The starting design is a 75-residue helical minibinder against an SGNH hydrolase-type esterase domain-containing protein from an Oscillospiraceae bacterium. All structures and binding outcomes here come from computation, not from measurement.

Target: MQAEHSVSKNELQNNVPAADQLRISPVRLFPQGGSKRVLFIGNSITWHAPRPQIGWSGDWGMAASSEDKDYVHRLMAALTARYGTLDYGIAQLAEWECTYPDGGHLLTEQFEAARAFCPDLVILRIGENMPKNSAPACRAYFEEMLDFLVPAGADVVVTDSFWRNDARDRMLSELAADRGYTLCRISDLEADDGMMAKGLFEHRGVSLHPGDLGMEAIAERLLAAVTSLWKGV

Starting design: MFGFFKTPAYKRALERFRDEVLELVRENPGLSDDDLVDAAIREFNPDNLFALYDLLPLLGDEDEREVVRRLIEAA

Structure prediction before any mutation:
């Protein structure tokens, strides 16, 4: 209660509720003194904060059993072992996805730190939360985001979708080809129930995310793509 | 998404989602709650099931709130 010390002051402060003050940034950066920087552009499969209502207690890629089992940390461990110390960051763009076509303003409002990180390698593993019928028209929306987050000269690896959408997956493939990005296909994984976290979570939305085997498969495919790009690095 | 900033654009997206969920229910009056969740997964995506929790404050009609509560329970 803010009114007792200065009724006019408390009423005029327009105080932000405590819940609003607990908002979490969608950008996480892990500088480690490395010579190269890797940015993951993703959604819940890349990083999801705890949400007890749905039975998700993790703070990593949903629905891996632990942080070291999500695709981000599997990939970073493998790249570090091969190439030495690397910096990395996560830009969680699920809100940008689901606010199509209106979400472009979010880039400057919420993702400046990811842009300033100035990555050498971008892993684009996103799209599943776009409205189902948004492709191919949404290509310009993706290009606006890439123009903001991806520096000139950076390497980019683009996946298609974990939950298939033929129009979006074709759009991502064409965008990658047109921009000279490396395409890393993962959409065949959906056909294998063992790639999902089925039976591990009661909430059906959580259970349809990649489990540890799906995360491993995603990381292995990304590793192959990056090692192909970084021959002689 | 719990813990991320909620913007005016997200609120507009939730209002569209609310209308789509209510239409899905209205167009499928004979489906069980589990079958409605299956239909929602096919129509939207697994992450949109999380947004059902965010719909409740947007619903003034108790009948609509009850429908959404049933879907949350079944999801």
């Amino acid at each position: 209660m803010q009114a007792e010390h200065s009724v006019s002051k408390n009423e005029l402060q327009n105080n932000v509720p405590a819940a609003d003050q607990l908002r979490i940034s969608p950008v996480r950066l892990f500088p480690q003194g490395g010579s190269k920087r890797v940015l993951f552009i993703g959604n819940s499969i890349t990083w999801h904060a705890p949400r007890p209502q749905i039975g998700w207690s993790g703070d990593w890629g949903m629905a891996a059993s632990s942080e070291d089992k999500d695709y981000v940390h599997r990939l970073m461990a493998a790249l570090t072992a091969r190439y030495g110390t690397l910096d990395y960051g996560i830009a969680q763009l699920a809100e940008w996805e689901c606010t199509y076509p209106d979400g472009g303003h979010l880039l400057t409002e919420q993702f400046e730190a990811a842009r300033a990180f100035c990555p050498d390698l971008v892993i684009l593993r996103i799209g599943e939360n776009m409205p189902k019928n948004s492709a191919p028209a949404c290509r310009a929306y993706f290009e606006e985001m890439l123009d903001f987050l991806v520096p000139a000269g950076a390497d980019v690896v683009v996946t298609d979708s974990f939950w298939r959408n033929d129009a979006r997956d074709r759009m991502l493939s064409e965008l990658a080809a047109d921009r000279g990005y490396t395409l890393c296909r993962i959409s065949d994984l959906e056909a294998d129930d063992g790639m999902m976290a089925k039976g591990l979570f009661e909430h059906r939305g959580v259970s349809l995310h990649p489990g540890d085997l799906g995360m491993e498969a995603i990381a292995e495919r990304l590793l192959a793509a990056v090692t192909s790009l970084w021959k002689g690095v | 998404m719990f813990g991320f900033f909620k913007t005016p654009a997200y609120k507009r997206a939730l209002e569209r989602f609310r209308d789509e969920v209510l239409e899905l229910v209205r167009e499928n009056p004979g489906l069980s709650d589990d079958d409605l969740v299956d239909a929602a997964i096919r129509e939207f995506n697994p992450d949109n099931l999380f947004a059902l929790y965010d719909l409740l404050p947007l619903l003034g009609d108790e009948d609509e709130r009850e429908v959404v509560r049933r879907l949350i329970e079944a999801a």

The binder's helix 1 lies against target T99 and D102, and helix 2 against target R204 and L208. In helix 3, binder D47 hydrogen-bonds to target S44, N129 and H209, while binder F50 sits among target I54, M62, H203, G205, V206 and H209. Mutations always refer to the binder.

## D34S and E43R

In helix 2, D34 makes a backbone hydrogen bond to target R204, and E43 grazes target K132. The variant is predicted to bind more tightly than the start and becomes the running best. S34 keeps that bond and adds another to R204, a plausible source of the gain, though R43, still grazing K132, may contribute.

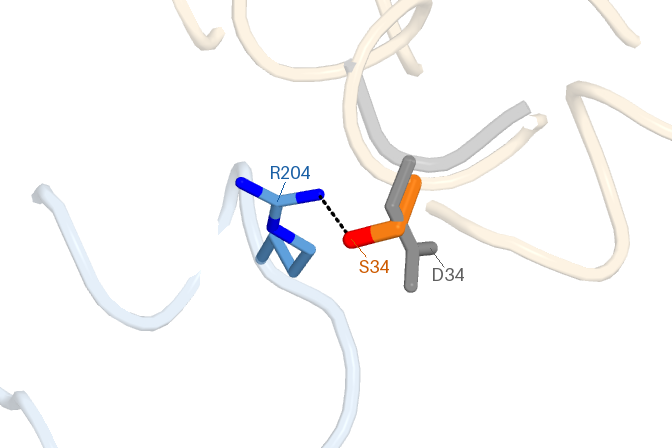
D34S beside target R204, with the old side chain gray, the new one orange and target residues blue. Only one of the repeated predictions is pictured each time, with dashes for its possible hydrogen bonds; the text follows the consensus of the predictions, so the two can differ.

## M1N and D38E

Terminal M1 rests on target C98, and D38 in helix 2 forms a salt bridge with target R204. The mutations are predicted to destabilize the complex. N1 only brushes target H48 and A94. E38 keeps the bridge, but binder S34 loses its bonds to R204, perhaps because the longer acid repositions the arginine.

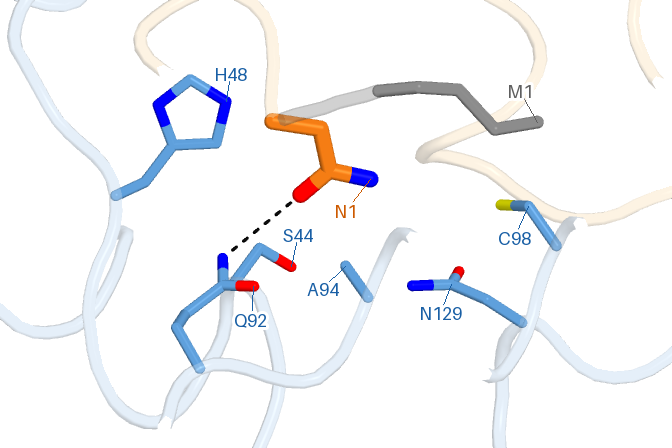
M1N with target H48, Q92, A94 and C98.

## D38F and F50M

D38 pairs with target R204, and F50 fills the pocket by target I54 and M62. Against the running best, the predicted result is a poorer binder. The pose shifts and the salt bridge disappears. M50 reaches the same pocket residues, though a flexible chain may fill the space less well than a ring.

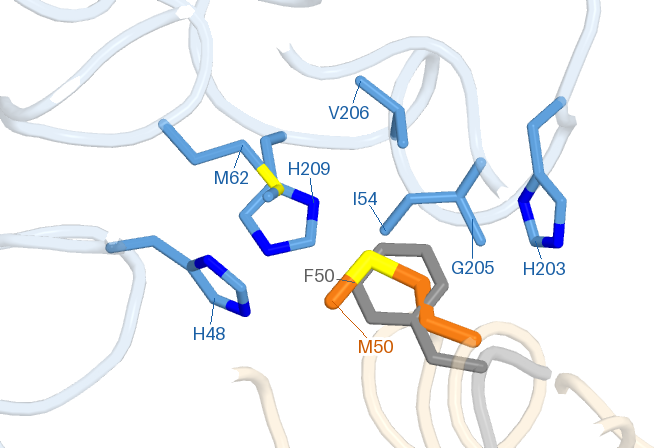
F50M with target I54, M62, H203 and V206.

## D38Q and F50M

The same salt bridge and pocket ring are replaced, now with an amide at 38. Modelled binding is looser than in the running best. Neutral Q38 hardly reaches target R204, and binder R12 loses its bridge to target D102. Lost charge pairing may matter, but M50 could share the cost.

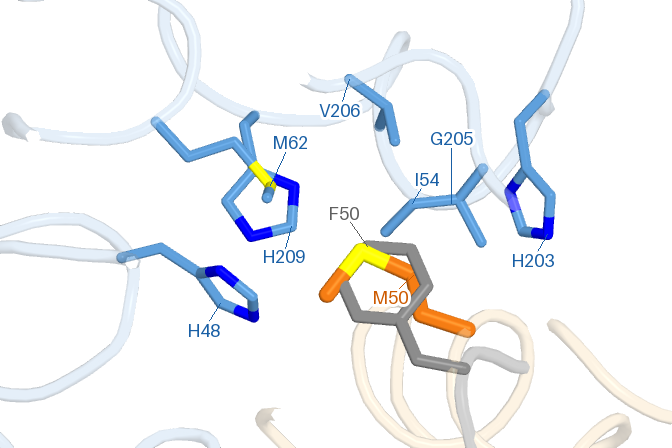
F50M with target I54, M62, G205 and H209.

## R12D and N45F

R12 in helix 1 pairs with target D102, and loop residue N45 hydrogen-bonds to the backbone of target E128. The complex is predicted to be much less stable. No reliable pose emerges, so explanations are tentative: D12 could repel D102, and F45 could crowd a polar site.

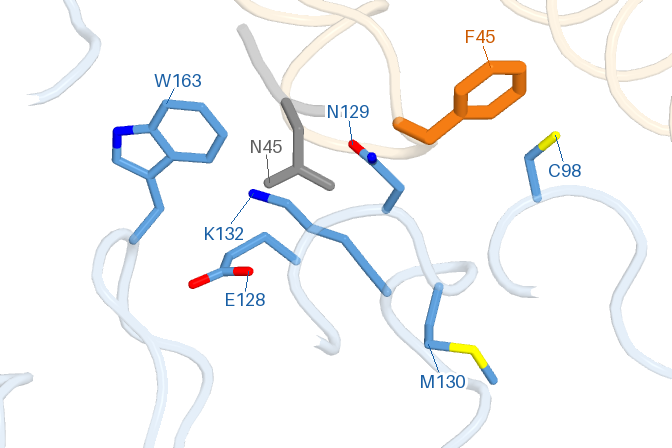
N45F laid onto the earlier design's pose, with target E128, N129 and W163.

## A9N, V37L and Y53H

A9 in helix 1 touches target T99 and D102, V37 in helix 2 touches target R204, and Y53 in helix 3 contacts target Q53 and I54. The modelled binder is far poorer than the running best. N9 adds hydrogen bonds to target D102 and H105, and L37 stays on R204. However, H53 has no lasting contact and binder R12 loses its bridge, losses that may outweigh the new bonds.

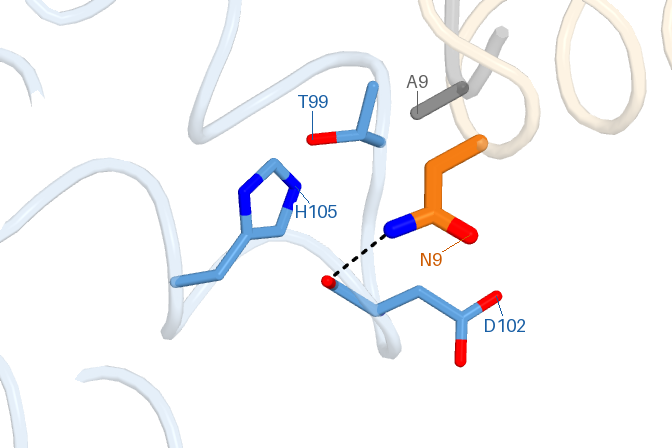
A9N with target T99, D102 and H105.

## F4W and F50Y

Loop residue F4 skims target R23, while F50 occupies the pocket. The variant is expected to bind more loosely. W4 finds no stable partner, and Y50 loses target R51, G205 and H209. The added hydroxyl may suit this largely nonpolar pocket poorly.

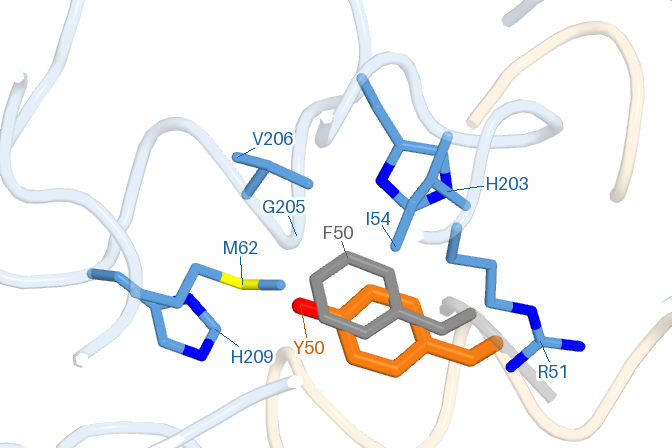
F50Y with target R51, I54, M62 and H209.

## F2S and T7S

In the N-terminal loop, F2 lies against target P26, W47 and Q92, and T7 grazes target E95 and H105. Predicted stability is essentially unchanged. S2 gives up the packing, but S7 hydrogen-bonds to E95 and binder F4 settles onto target I24, W47 and Q92, possibly compensating. The running best stands.

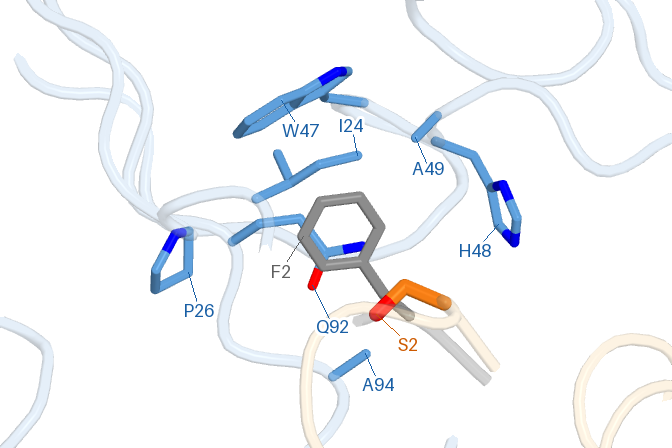
F2S with target P26, W47 and Q92.

## A9Q and F44N

A9 touches target T99 and D102, and loop residue F44 makes a backbone hydrogen bond to target K132. The prediction is a poorer binder. Q9 gains a bond to target H105, but N44 loses the K132 bond and the pose shifts. As with A9N, a larger side chain here may disturb how helix 1 sits.

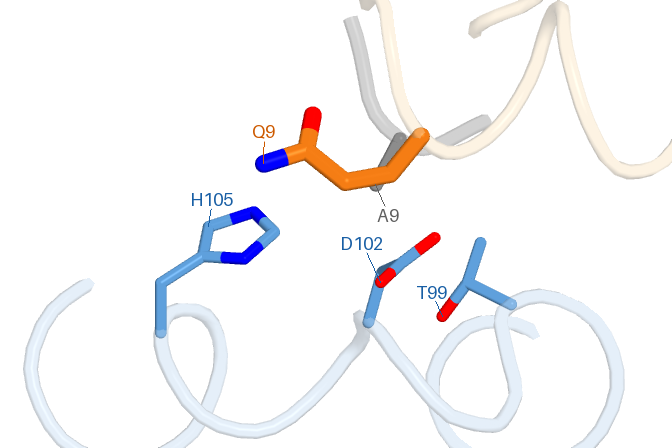
A9Q with target T99, D102 and H105.

## K6R and P46Y

Loop residue K6 touches target V16, and P46, at the start of helix 3, nestles against target W163, G205 and L208. Computed binding is far looser. R6 only brushes target Q21, and Y46 keeps W163 and L208 but loses G205. Compact proline may fit this surface and start the helix better than tyrosine.

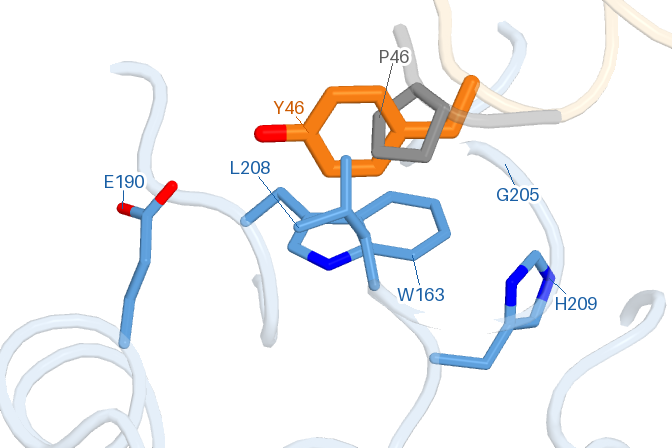
P46Y with target W163, G205 and L208.

## R12N and F50S

R12 pairs with target D102, and F50 fills the pocket. The mutations are predicted to destabilize the complex. N12 loses the target, S50 retains only target R51 and I54, and the pose shifts. Both the broken bridge and the emptied pocket are plausible costs.

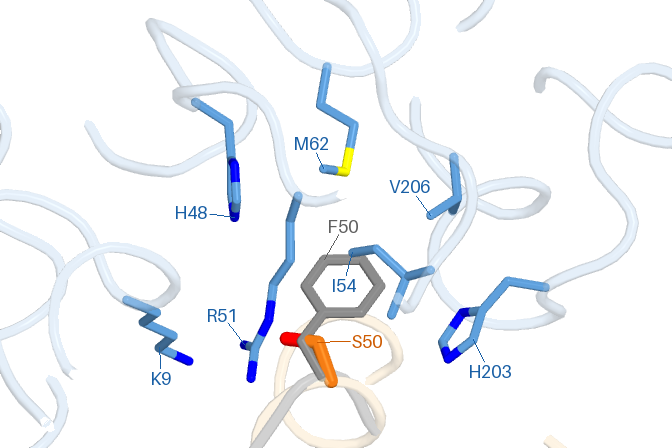
F50S with target R51, I54, M62 and V206.

## D38S and F50Y

The variant replaces D38, the partner of target R204, along with the pocket residue F50. It is predicted to be a much poorer binder. S38 hydrogen-bonds to R204 and Y50 to target H209, but these neutral bonds apparently cannot repay a lost charge pair and a hydroxyl in the pocket.

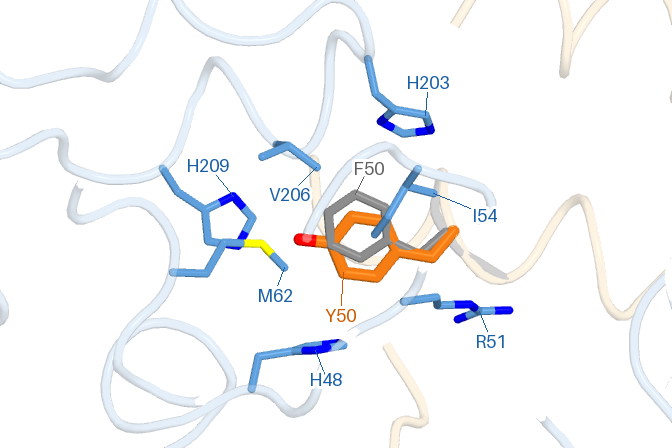
F50Y with target I54, M62, H203 and H209.

## R16P and F50I

R16 in helix 1 bridges to target D102 and bonds to the backbone of target Y100, while F50 holds the pocket. The variant is predicted to bind far more loosely. P16 loses both contacts and may distort the helix. Shorter, branched I50 reaches only target I54 and M62.

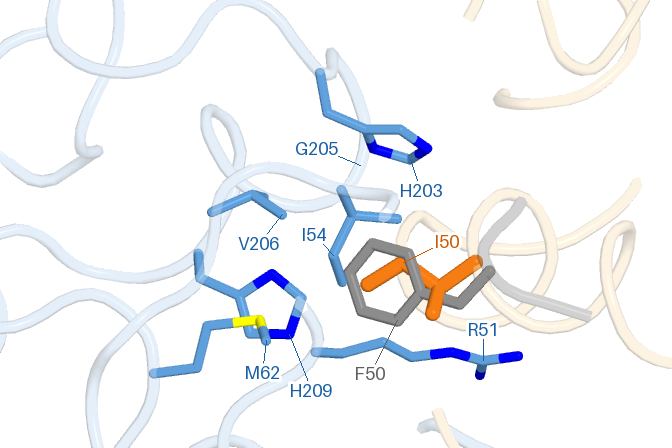
F50I with target I54, M62, H203 and V206.

## F2S, F4Q and K6N

In the N-terminal loop, F2 rests on target P26, W47 and Q92, F4 skims target R23, and K6 touches target V16. The mutations are predicted to stabilize the complex, and all carry forward into a new running best. S2 and N6 make only glancing contacts, Q4 lies on target I24, and binder F5 gains target A94 and E95. The loop may settle better, though no single mutation can be credited.

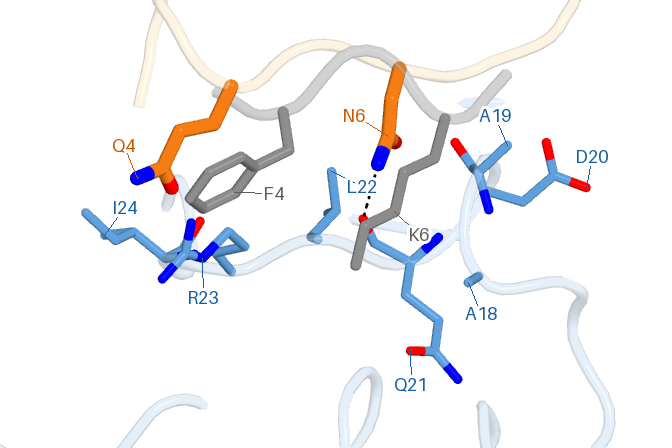
K6N and F4Q with target A18, Q21, R23 and I24.

## D47S and Y53D

D47 hydrogen-bonds to target S44, N129 and H209, and Y53 contacts target Q53 and I54. Predicted binding is about the same, so the running best stays. S47 keeps only N129 and target W163, and D53 barely reaches target R51. Despite small gains nearby, the contacts do not explain why these losses are tolerated.

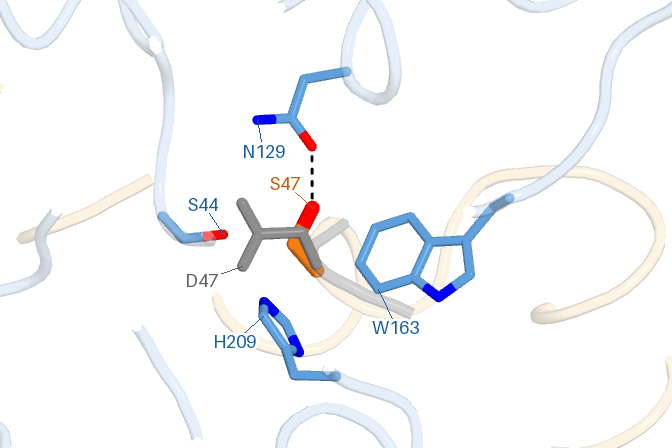
D47S with target S44, N129, W163 and H209.

## N45H and D54H

N45 bonds to the backbone of target E128, and D54 in helix 3 forms a salt bridge with target R51. Binding is expected to be looser. H45 contacts E128 and bonds to target N129, but H54 loses the bridge and the pose shifts. The missing charge or the extra bulk at 45 could be responsible.

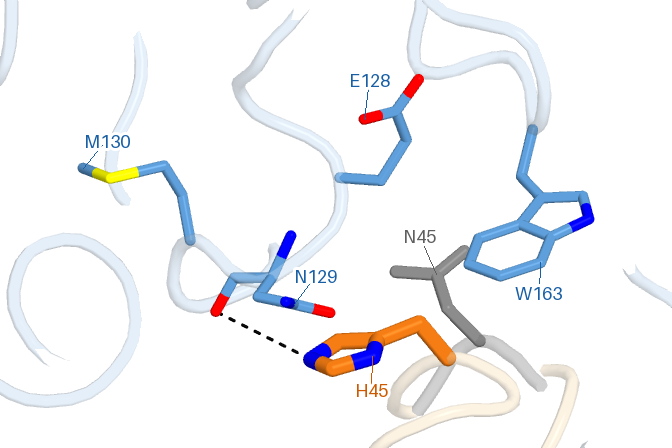
N45H with target E128, N129 and W163.

## N45S and Y53L

N45 bonds to target E128, and Y53 lies against target Q53 and I54. The complex is predicted to be more stable, and the variant becomes the running best. S45 bonds to target N129 and touches target W163, while L53 rests on target R51 and Q53. Serine may fit where larger rings do not, although leucine could also account for the gain.

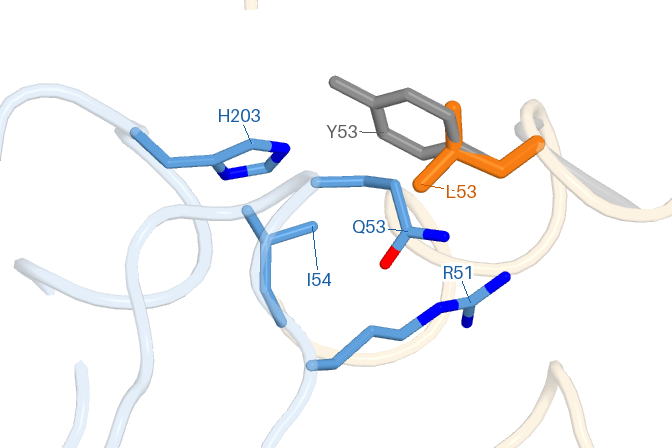
Y53L with target R51, Q53 and I54.

## L22M and L58R

Neither L22 in helix 1 nor L58 in helix 3 has a lasting target contact. Predicted binding is about unchanged, and neither mutation is kept. M22 and R58 also stay clear of the target, which probably explains the result.

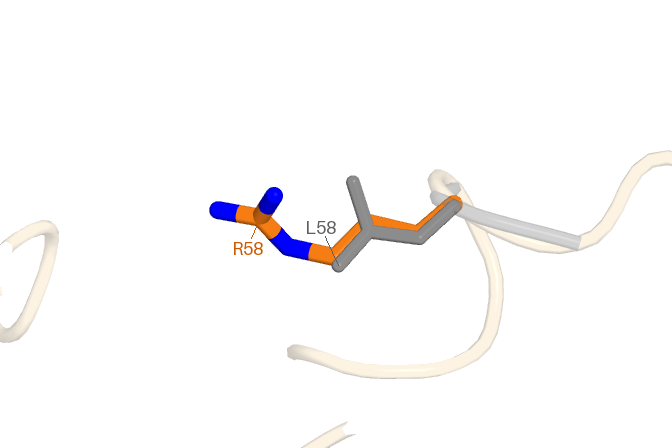
L58R, with no target residue close enough to draw.

## What the target wants

The best design overall carries F2S, F4Q, K6N, D34S, E43R, N45S and Y53L. It has a confidently modelled interface and is predicted to bind far better than the start.

Final design: MSGQFNTPAYKRALERFRDEVLELVRENPGLSDSDLVDAAIRRFSPDNLFALLDLLPLLGDEDEREVVRRLIEAA

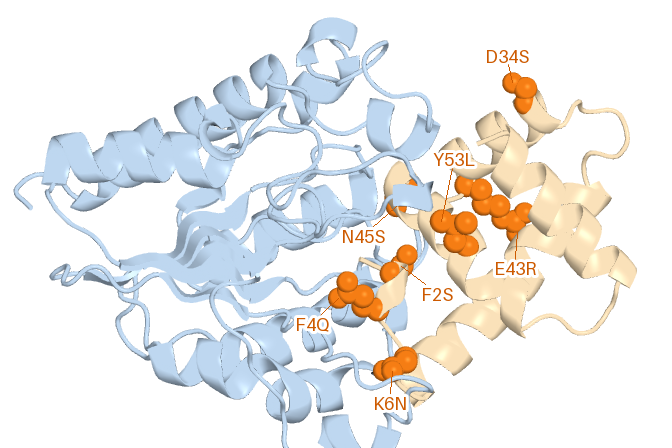
The final complex, with the target pale blue, the binder pale orange and changed side chains as orange spheres.

The predictions favor phenylalanine at binder position 50, in the pocket around target I54, M62 and V206, and proline at 46 against target W163 and L208. They also favor complementary charges on the binder: R12 and R16 for target D102, D38 for target R204, and D54 for target R51.

Small side chains appear to suit the surrounding positions, with alanine at 9 and serines at 34 and 45 to bond to target R204 and N129. Leucine serves at 53, and the N-terminal loop accepts polar residues at 2, 4 and 6.

The models discourage replacing F50, adding bulk at 9, 45 or 46, putting proline within helix 1, and trading salt bridges for neutral hydrogen bonds. Because every variant combines mutations, each single-position preference remains an inference.